The target is a bacterial acyl-CoA dehydrogenase family protein, possibly a single domain of it.

Target sequence: MLPVPKNDLETYQQIQTMARKFADEVIRPVAEKLDHDESFPSDIYQKMGELGLFGITVPDTLGGVGLDSYAYAIVMEELSRGYASIADQCGLVELIGTLLTRYGTPEQQRSWIPEVVSARKKVAYCI

Starting nanobody, numbered sequentially along the chain: QVQLVESGGGLVQAGGSLRLSCAASESILSFFTMGWFRQAPGPEREFVATISAIGRTTYYRNSVKGRFTISRDNAKNTVYLQMNNMKPEDTAVYYCAAVPFLRGFSPDSYVYWGQGTQVTVSS

The predicted pose of the binder on its target:
Amino acid sequence: MLPVPKNDLETYQQIQTMARKFADEVIRPVAEKLDHDESFPSDIYQKMGELGLFGITVPDTLGGVGLDSYAYAIVMEELSRGYASIADQCGLVELIGTLLTRYGTPEQQRSWIPEVVSARKKVAYCI
Amino acid sequence: QVQLVESGGGLVQAGGSLRLSCAASESILSFFTMGWFRQAPGPEREFVATISAIGRTTYYRNSVKGRFTISRDNAKNTVYLQMNNMKPEDTAVYYCAAVPFLRGFSPDSYVYWGQGTQVTVSS
Repeated sequence: MLPVPKNDLETYQQIQTMARKFADEVIRPVAEKLDHDESFPSDIYQKMGELGLFGITVPDTLGGVGLDSYAYAIVMEELSRGYASIADQCGLVELIGTLLTRYGTPEQQRSWIPEVVSARKKVAYCI
Repeated sequence: QVQLVESGGGLVQAGGSLRLSCAASESILSFFTMGWFRQAPGPEREFVATISAIGRTTYYRNSVKGRFTISRDNAKNTVYLQMNNMKPEDTAVYYCAAVPFLRGFSPDSYVYWGQGTQVTVSS
């Protein structure tokens, strides 16, 4: 594992800077197309999974990012500046990850959490 | 889906300099913390240097501090390791590694690795 600062003020500032950069550089350039398509573009969904934007507060022992609610709030605020539907998707995956963490059986957790946080499975209206 | 390719390795005399490059296949490299690792004969890869995604924070292994400099050029999607005043103990295969910015705070973070480039320092 590379040495990276943990949850402190500098770390939260770095999270904000990078989430804002993603919103500005990846999301906003395609926001007009997203309005027309009514669907979440698959490449952005996959990038979000690769960058750890799904399952931010889900424990890393279950396949999540393992950060705190303050980090999640920062990410949600910055993604919303790019396009609200993408922030909504981040929140939906976070909710489902949290429900599986709190209420899922070990088998449900093993079967679902890695798939949804990595974006190998898309989350929609199935729960 | 991030692919990393190292270059710039080779043979150098003790006290000499060498510059390694790590080119990435995706333009999103600026969302990754980047690092250099090395492996001498033996099973363990050892940390050498890391640079944050925004490029403002660097960390170095103590034995290379002051001799090696990590940098990044996000426009070229490339990370560099400038190695000065090289010593025979720097001989190793050098690997470029990437970890997603948010995943870099987790012990079980994803890491993308290059194939490695050989660096040999003769005395």

All structures here were computed, and every effect on binding is a prediction drawn from the modelled interface rather than a measurement.

Round 1 made the substitutions F32->Y + G104->P in the nanobody. F32, in CDR1, lay against target L51, while G104, in CDR3, grazed target V4. The pair ranked higher than the start and became the incumbent. Y32 kept the L51 contact and added a hydrogen bond to target E50. P104 only brushed target D60 and V65, and binder F105 lost its contacts with target P5, T11 and L67. A hydroxyl reaching a carboxylate is a plausible source of the gain, though the two substitutions were not separated.

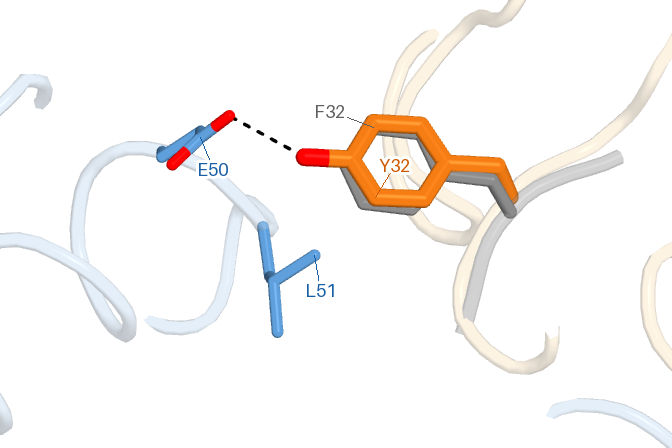
F32->Y near target E50 and L51, with the old side chain in gray, the new one in orange and target residues in blue. In every panel, a dashed line is a polar contact in that particular model; only those that persist from model to model count as bonds in the text.

Round 2 tried P100->G in CDR3, where the proline rested against target E50 and L51. The predicted effect was positive, and this design took over as the incumbent. G100 made only faint contact with the same residues, so the contacts do not explain the gain. Removing the ring may have eased crowding or let the loop settle more favorably.

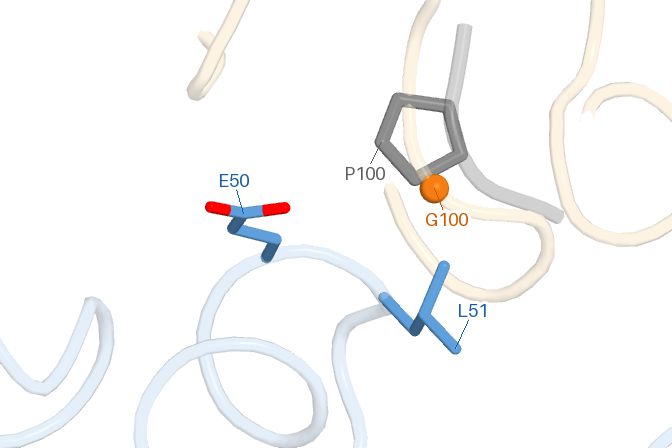
P100->G beside target E50 and L51.

Round 3 combined Y32->D + S106->H. In the incumbent, Y32 hydrogen-bonded to target K47 and E50 and leaned on L51, while S106 in CDR3 had no consistent partner. The combination was predicted to be severely damaging, and the variant could not be placed reliably on the target. Aspartate would remove the ring and bring negative charge near E50, but the histidine may also have contributed.

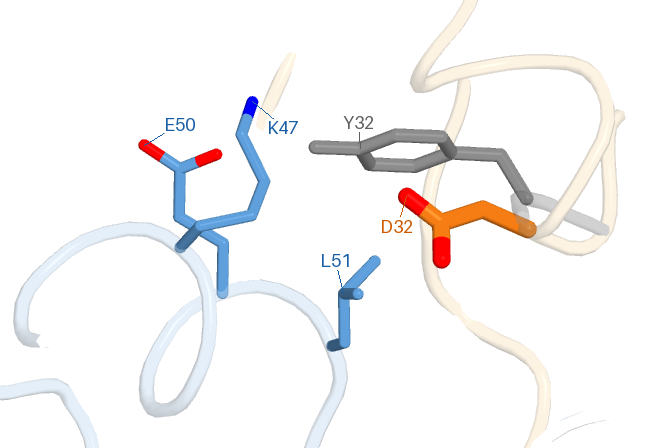
Y32->D laid onto the earlier design's pose, with target K47, E50 and L51.

In round 4 the substitution was F31->I. This CDR1 phenylalanine sat among target M18, K21, F22, V26 and L51, a largely hydrophobic patch on the helices. The variant was expected to be a weaker binder. I31 still reached M18, K21 and L51, but not F22 or V26, and several contacts elsewhere were rearranged. Hydrophobicity alone seemed insufficient, probably because a shorter, branched side chain could not cover the patch as the ring did.

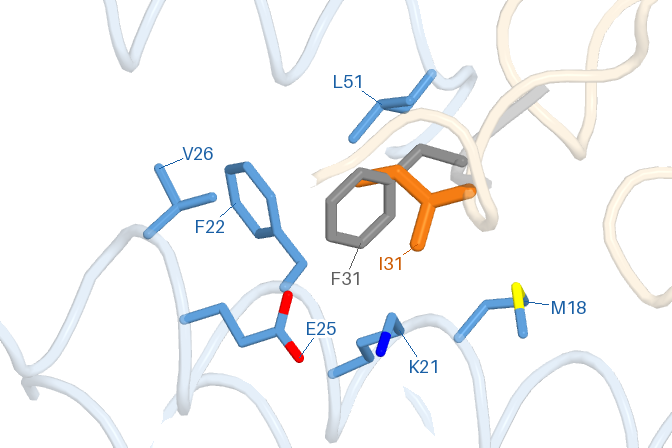
F31->I among target M18, K21, F22, V26 and L51.

Round 5 introduced E26->D + F31->Q in CDR1. E26 had only skimmed target K47, whereas F31 occupied the hydrophobic patch. The variant ranked far lower and had no dependable binding pose. Putting a polar amide in place of the ring was the likelier cause, although neither substitution was tested alone.

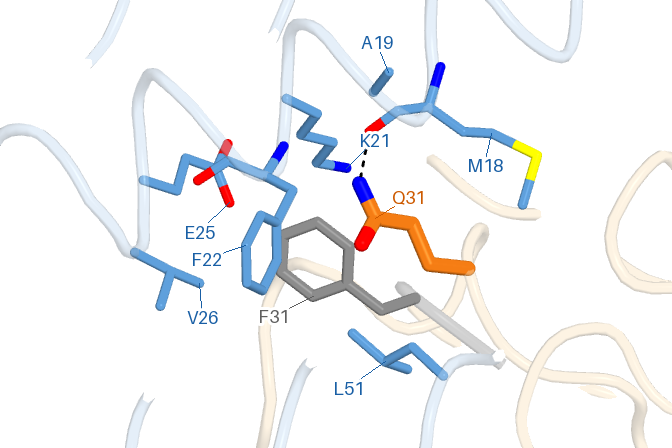
F31->Q near target M18, K21, F22, V26 and L51.

Round 6 tested S106->G, at a CDR3 position with no lasting target contact. It was predicted to be neutral, and the incumbent stayed. G106 lay just within reach of target L2. Binder S52 and T57 gained hydrogen bonds to target Q14 and binder L102 reached target I56, while binder I28 left target K47. These changes brought no net benefit, and the serine side chain appeared dispensable.

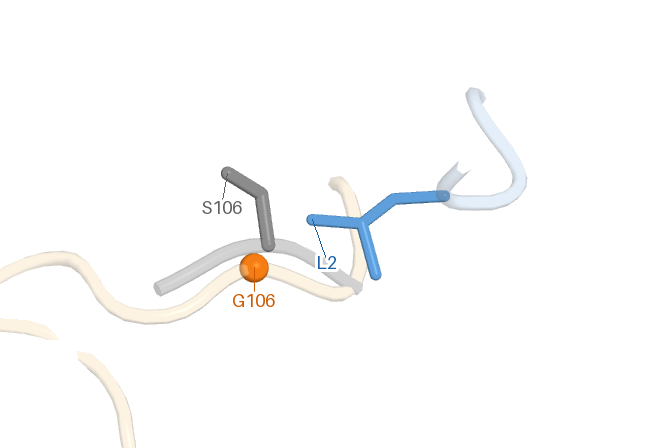
S106->G near target L2.

Round 7 paired Y59->Q + L102->A. Y59, in CDR2, lay against target P3. L102, in CDR3, nestled against target I15, G52 and L53 and formed a backbone-to-backbone hydrogen bond with L51. The predicted effect was strongly negative. Neither new residue kept a consistent contact, and the nanobody shifted on the target, with binder F31 and I54 both losing target M18. A few new contacts did not compensate. Shortening the leucine probably removed a hydrophobic anchor, though Q59 changed at the same time.

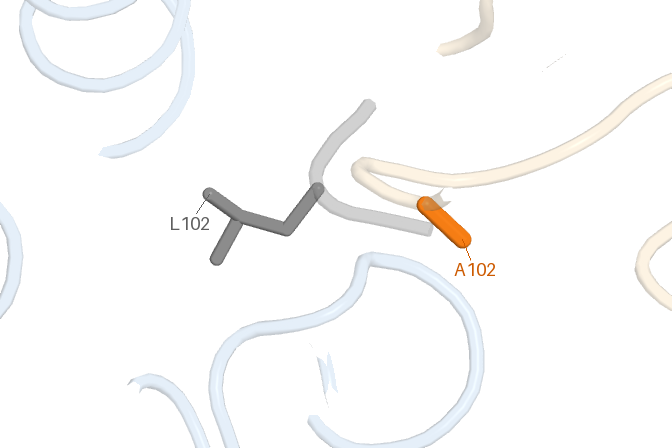
L102->A, with the old binder laid onto the new pose and no target residue close enough to be drawn.

Round 8 made L102->F alone, replacing the leucine that met target I15, G52 and L53. The variant ranked lower. F102 retained all three contacts and the backbone hydrogen bond to target L51, so no lost partner accounted for the drop. A broad, rigid ring may simply have fitted the site less well.

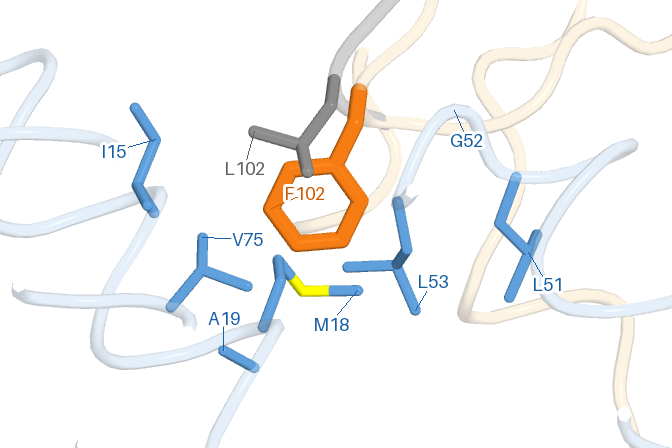
F102 in the L102->F variant, with target I15, L51, G52, L53 and V75.

Round 9 brought F105->Y + Y110->L, both in CDR3. F105 had been in marginal contact with target L2, and Y110 lay against target E50. The pair was predicted to be tolerated, without displacing the incumbent. Y105 sat more firmly on L2, L110 had no regular partner, and small gains appeared at target Q14 and I56. Either both positions mattered little or their effects cancelled.

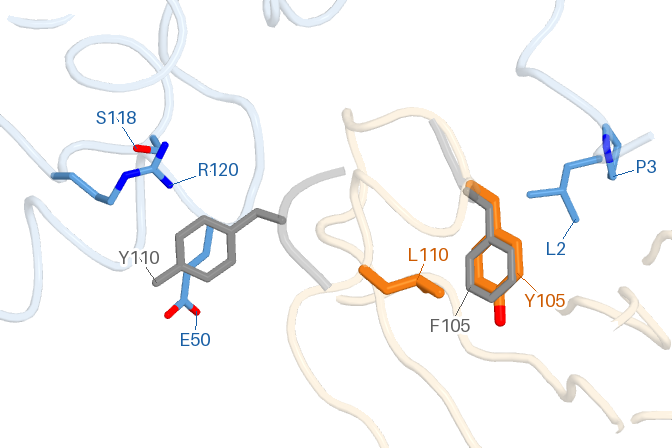
F105->Y + Y110->L, with target L2, P3, E50 and S118.

Round 10 tested G100->W, where the glycine made only light contact with target E50 and L51. This was predicted to be highly deleterious, and no reliable pose emerged. Together with the gain on removing proline, the result suggested that position 100 had little room for a side chain, or that the loop needed glycine's backbone freedom.

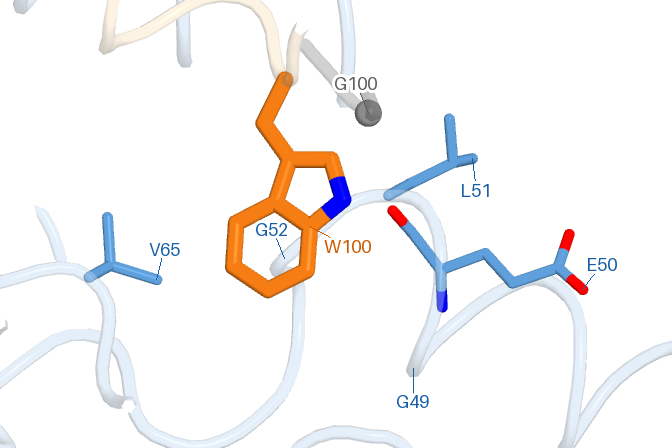
G100->W near target G49, E50, L51 and G52.

In round 11, Y112->R replaced a CDR3 tyrosine that both lay against target E50 and hydrogen-bonded to it. The ranking was essentially unchanged, so the incumbent was kept. R112 only grazed E50, and binder Q1 picked up a contact with that glutamate. The nearby opposite charge did not produce a salt bridge, and the tyrosine's contacts appeared replaceable.

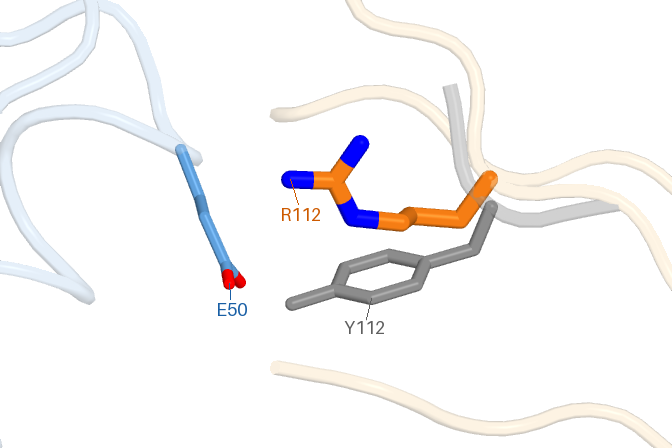
Y112->R beside target E50.

Round 12 made I28->S + Y59->S. I28, in CDR1, had rested on target K47, and Y59 on target P3. The pair was predicted to be advantageous and became the new incumbent. Neither serine held a steady contact, and binder F47 lost target L2. In CDR2, however, S52 and T57 gained hydrogen bonds to target Q14, and R56 formed a salt bridge with target E10. Trimming peripheral bulk may have let CDR2 seat better, although the Q14 bonds had also appeared in round 6 without a gain.

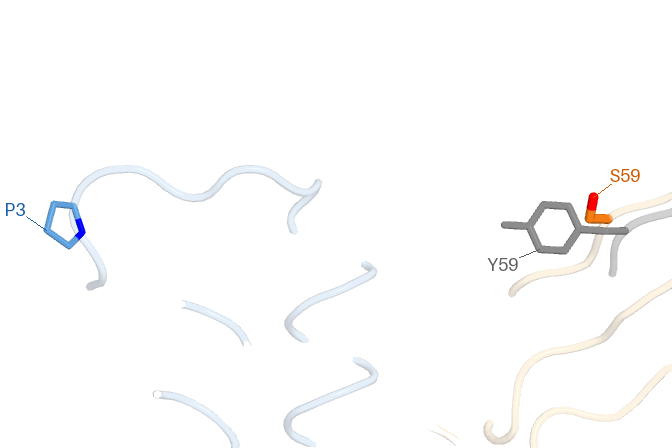
Y59->S near target P3.

Round 13 tried S30->L + F31->N in CDR1. S30 brushed target M18 and K21, next to the patch covered by F31. The variant was expected to be a much weaker binder. L30 lay against K21, and N31 touched M18 and L51 and hydrogen-bonded to the M18 backbone, but the ring's contacts with K21, F22 and V26 were gone. The new hydrogen bond and neighboring leucine apparently could not make up for that nonpolar surface.

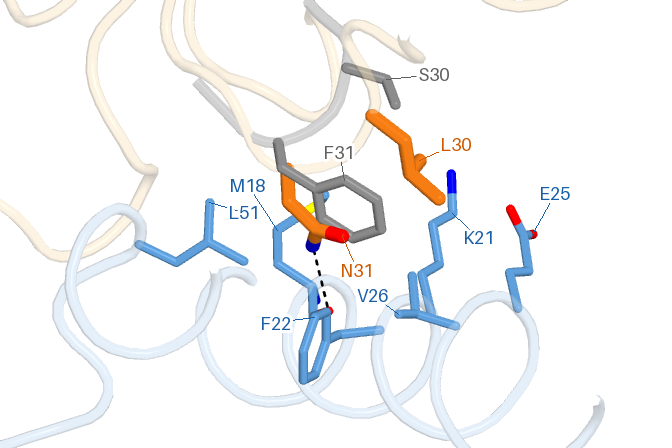
F31->N + S30->L, with target M18, K21, F22, V26 and L51.

Round 14 changed the same two residues with S30->K + F31->Y, again replacing the serine at the edge of target M18 and K21 and the ring in the patch. The predicted effect was negative. Yet Y31 kept every phenylalanine contact and added a hydrogen bond to target E25, while K30 formed a salt bridge with E25. The contacts did not explain the decline. Stripping water from these polar groups may have cost more than their new bonds returned.

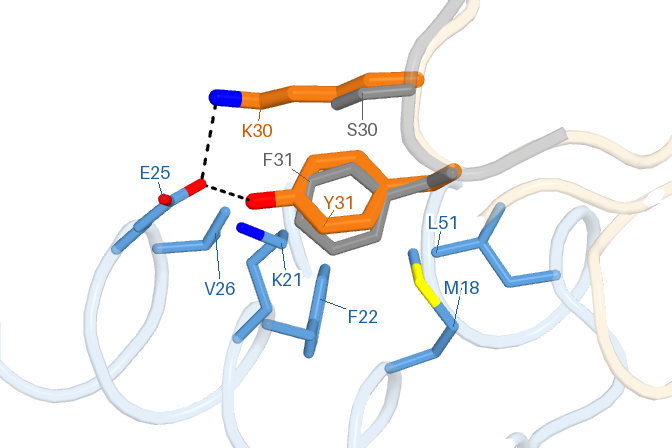
F31->Y + S30->K, with target M18, K21, F22, E25 and L51.

Round 15 combined F31->Y + G100->K, changing the ring in the hydrophobic patch and the glycine that skirted target E50 and L51. The variant ranked far lower and could not be positioned with confidence. Since Y31 had kept its contacts in round 14, the lysine was the stronger suspect, in keeping with a poor tolerance for bulk at position 100.

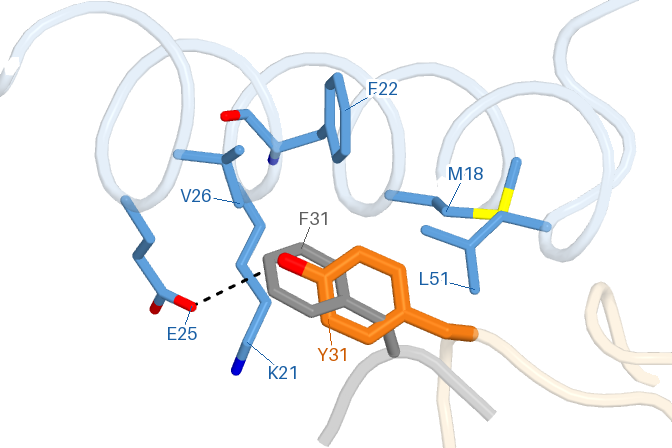
F31->Y among target M18, K21, F22, E25, V26 and L51.

Round 16 made Y32->I + S52->N. Y32 had hydrogen-bonded to target K47 and E50 while touching L51, and S52 had hydrogen-bonded to target Q14. The pair was predicted to be deleterious. N52 preserved the Q14 bond, whereas I32 lost both hydrogen bonds and scarcely reached L51. That pointed to the missing tyrosine, though a cost from asparagine could not be excluded.

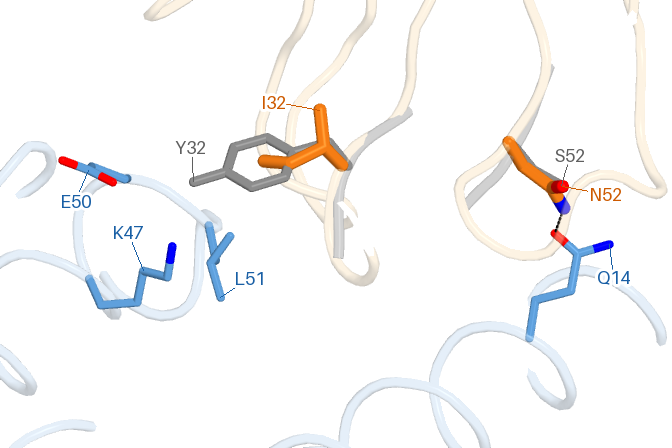
Y32->I + S52->N, with target Q14, K47, E50 and L51.

Round 17 tested L102->I. In the incumbent, this leucine was surrounded by target I15, G52, L53, I56, L67 and V75, with its backbone bonded to that of L51. The substitution was predicted to be severely damaging and left no trustworthy pose. Isoleucine matches leucine in size but branches next to the backbone, which may have spoiled the fit or the main-chain hydrogen bond. With the alanine and phenylalanine variants, this suggested a pocket selective for shape.

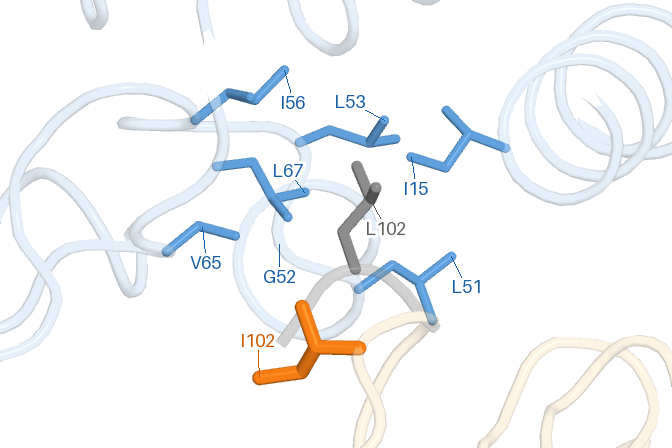
L102->I laid onto the earlier design's pose, with target I15, L51, G52, L53, I56 and L67.

Round 18 applied S59->Y, restoring the original residue where the serine had no stable partner. It was predicted to be neutral, and the incumbent stood. Y59 regained target P3 and framework residues F37 and F47 met target L2, while binder L102 lost target L67. Because restoring tyrosine made little difference, the round 12 gain probably owed more to I28->S.

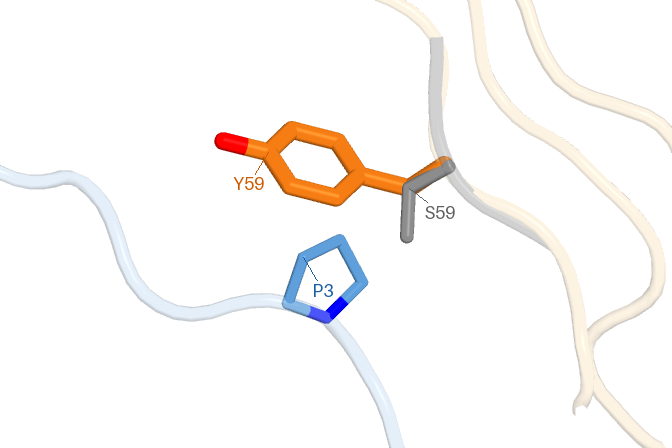
S59->Y near target P3.

The best design overall was the round 12 incumbent, carrying I28->S + F32->Y + Y59->S + P100->G + G104->P. It ranked far higher than the start, and its interface was predicted with confidence.

Final sequence: QVQLVESGGGLVQAGGSLRLSCAASESSLSFYTMGWFRQAPGPEREFVATISAIGRTTSYRNSVKGRFTISRDNAKNTVYLQMNNMKPEDTAVYYCAAVGFLRPFSPDSYVYWGQGTQVTVSS

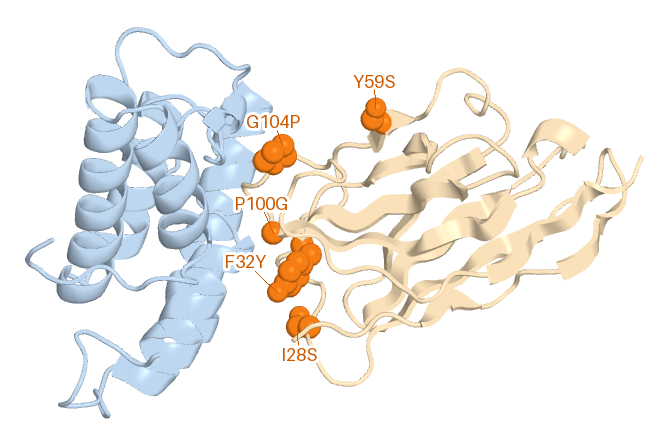
The final complex, with the target in pale blue, the binder in pale orange and the side chains that differ from the start as orange spheres.

For this target, the predictions favored two closely fitted hydrophobic anchors: binder F31 against target M18, K21, F22, V26 and L51, and binder L102 in the pocket lined by target I15, G52, L53, I56, L67 and V75. They also favored tyrosine at binder position 32, whose ring met target L51 while its hydroxyl could reach K47 and E50, along with glycine at 100 and probably a small polar residue at 28.

Around that core, binder A53, I54 and F101 covered target M18, binder R103 hydrogen-bonded to the backbone of target G49, E50 and V117, and CDR2 supplied polar partners for target Q14 and E10. None of these contacts was tested in isolation. Binder positions 59, 105, 106, 110 and 112 accepted at least one alternative with little predicted change.

The predictions argued against smaller or more polar residues at binder position 31, any reshaping of L102, bulk at 100 and loss of the tyrosine at 32. Extra hydrogen bonds and salt bridges did not reliably help, and preserving the fit of the anchors appeared to matter more.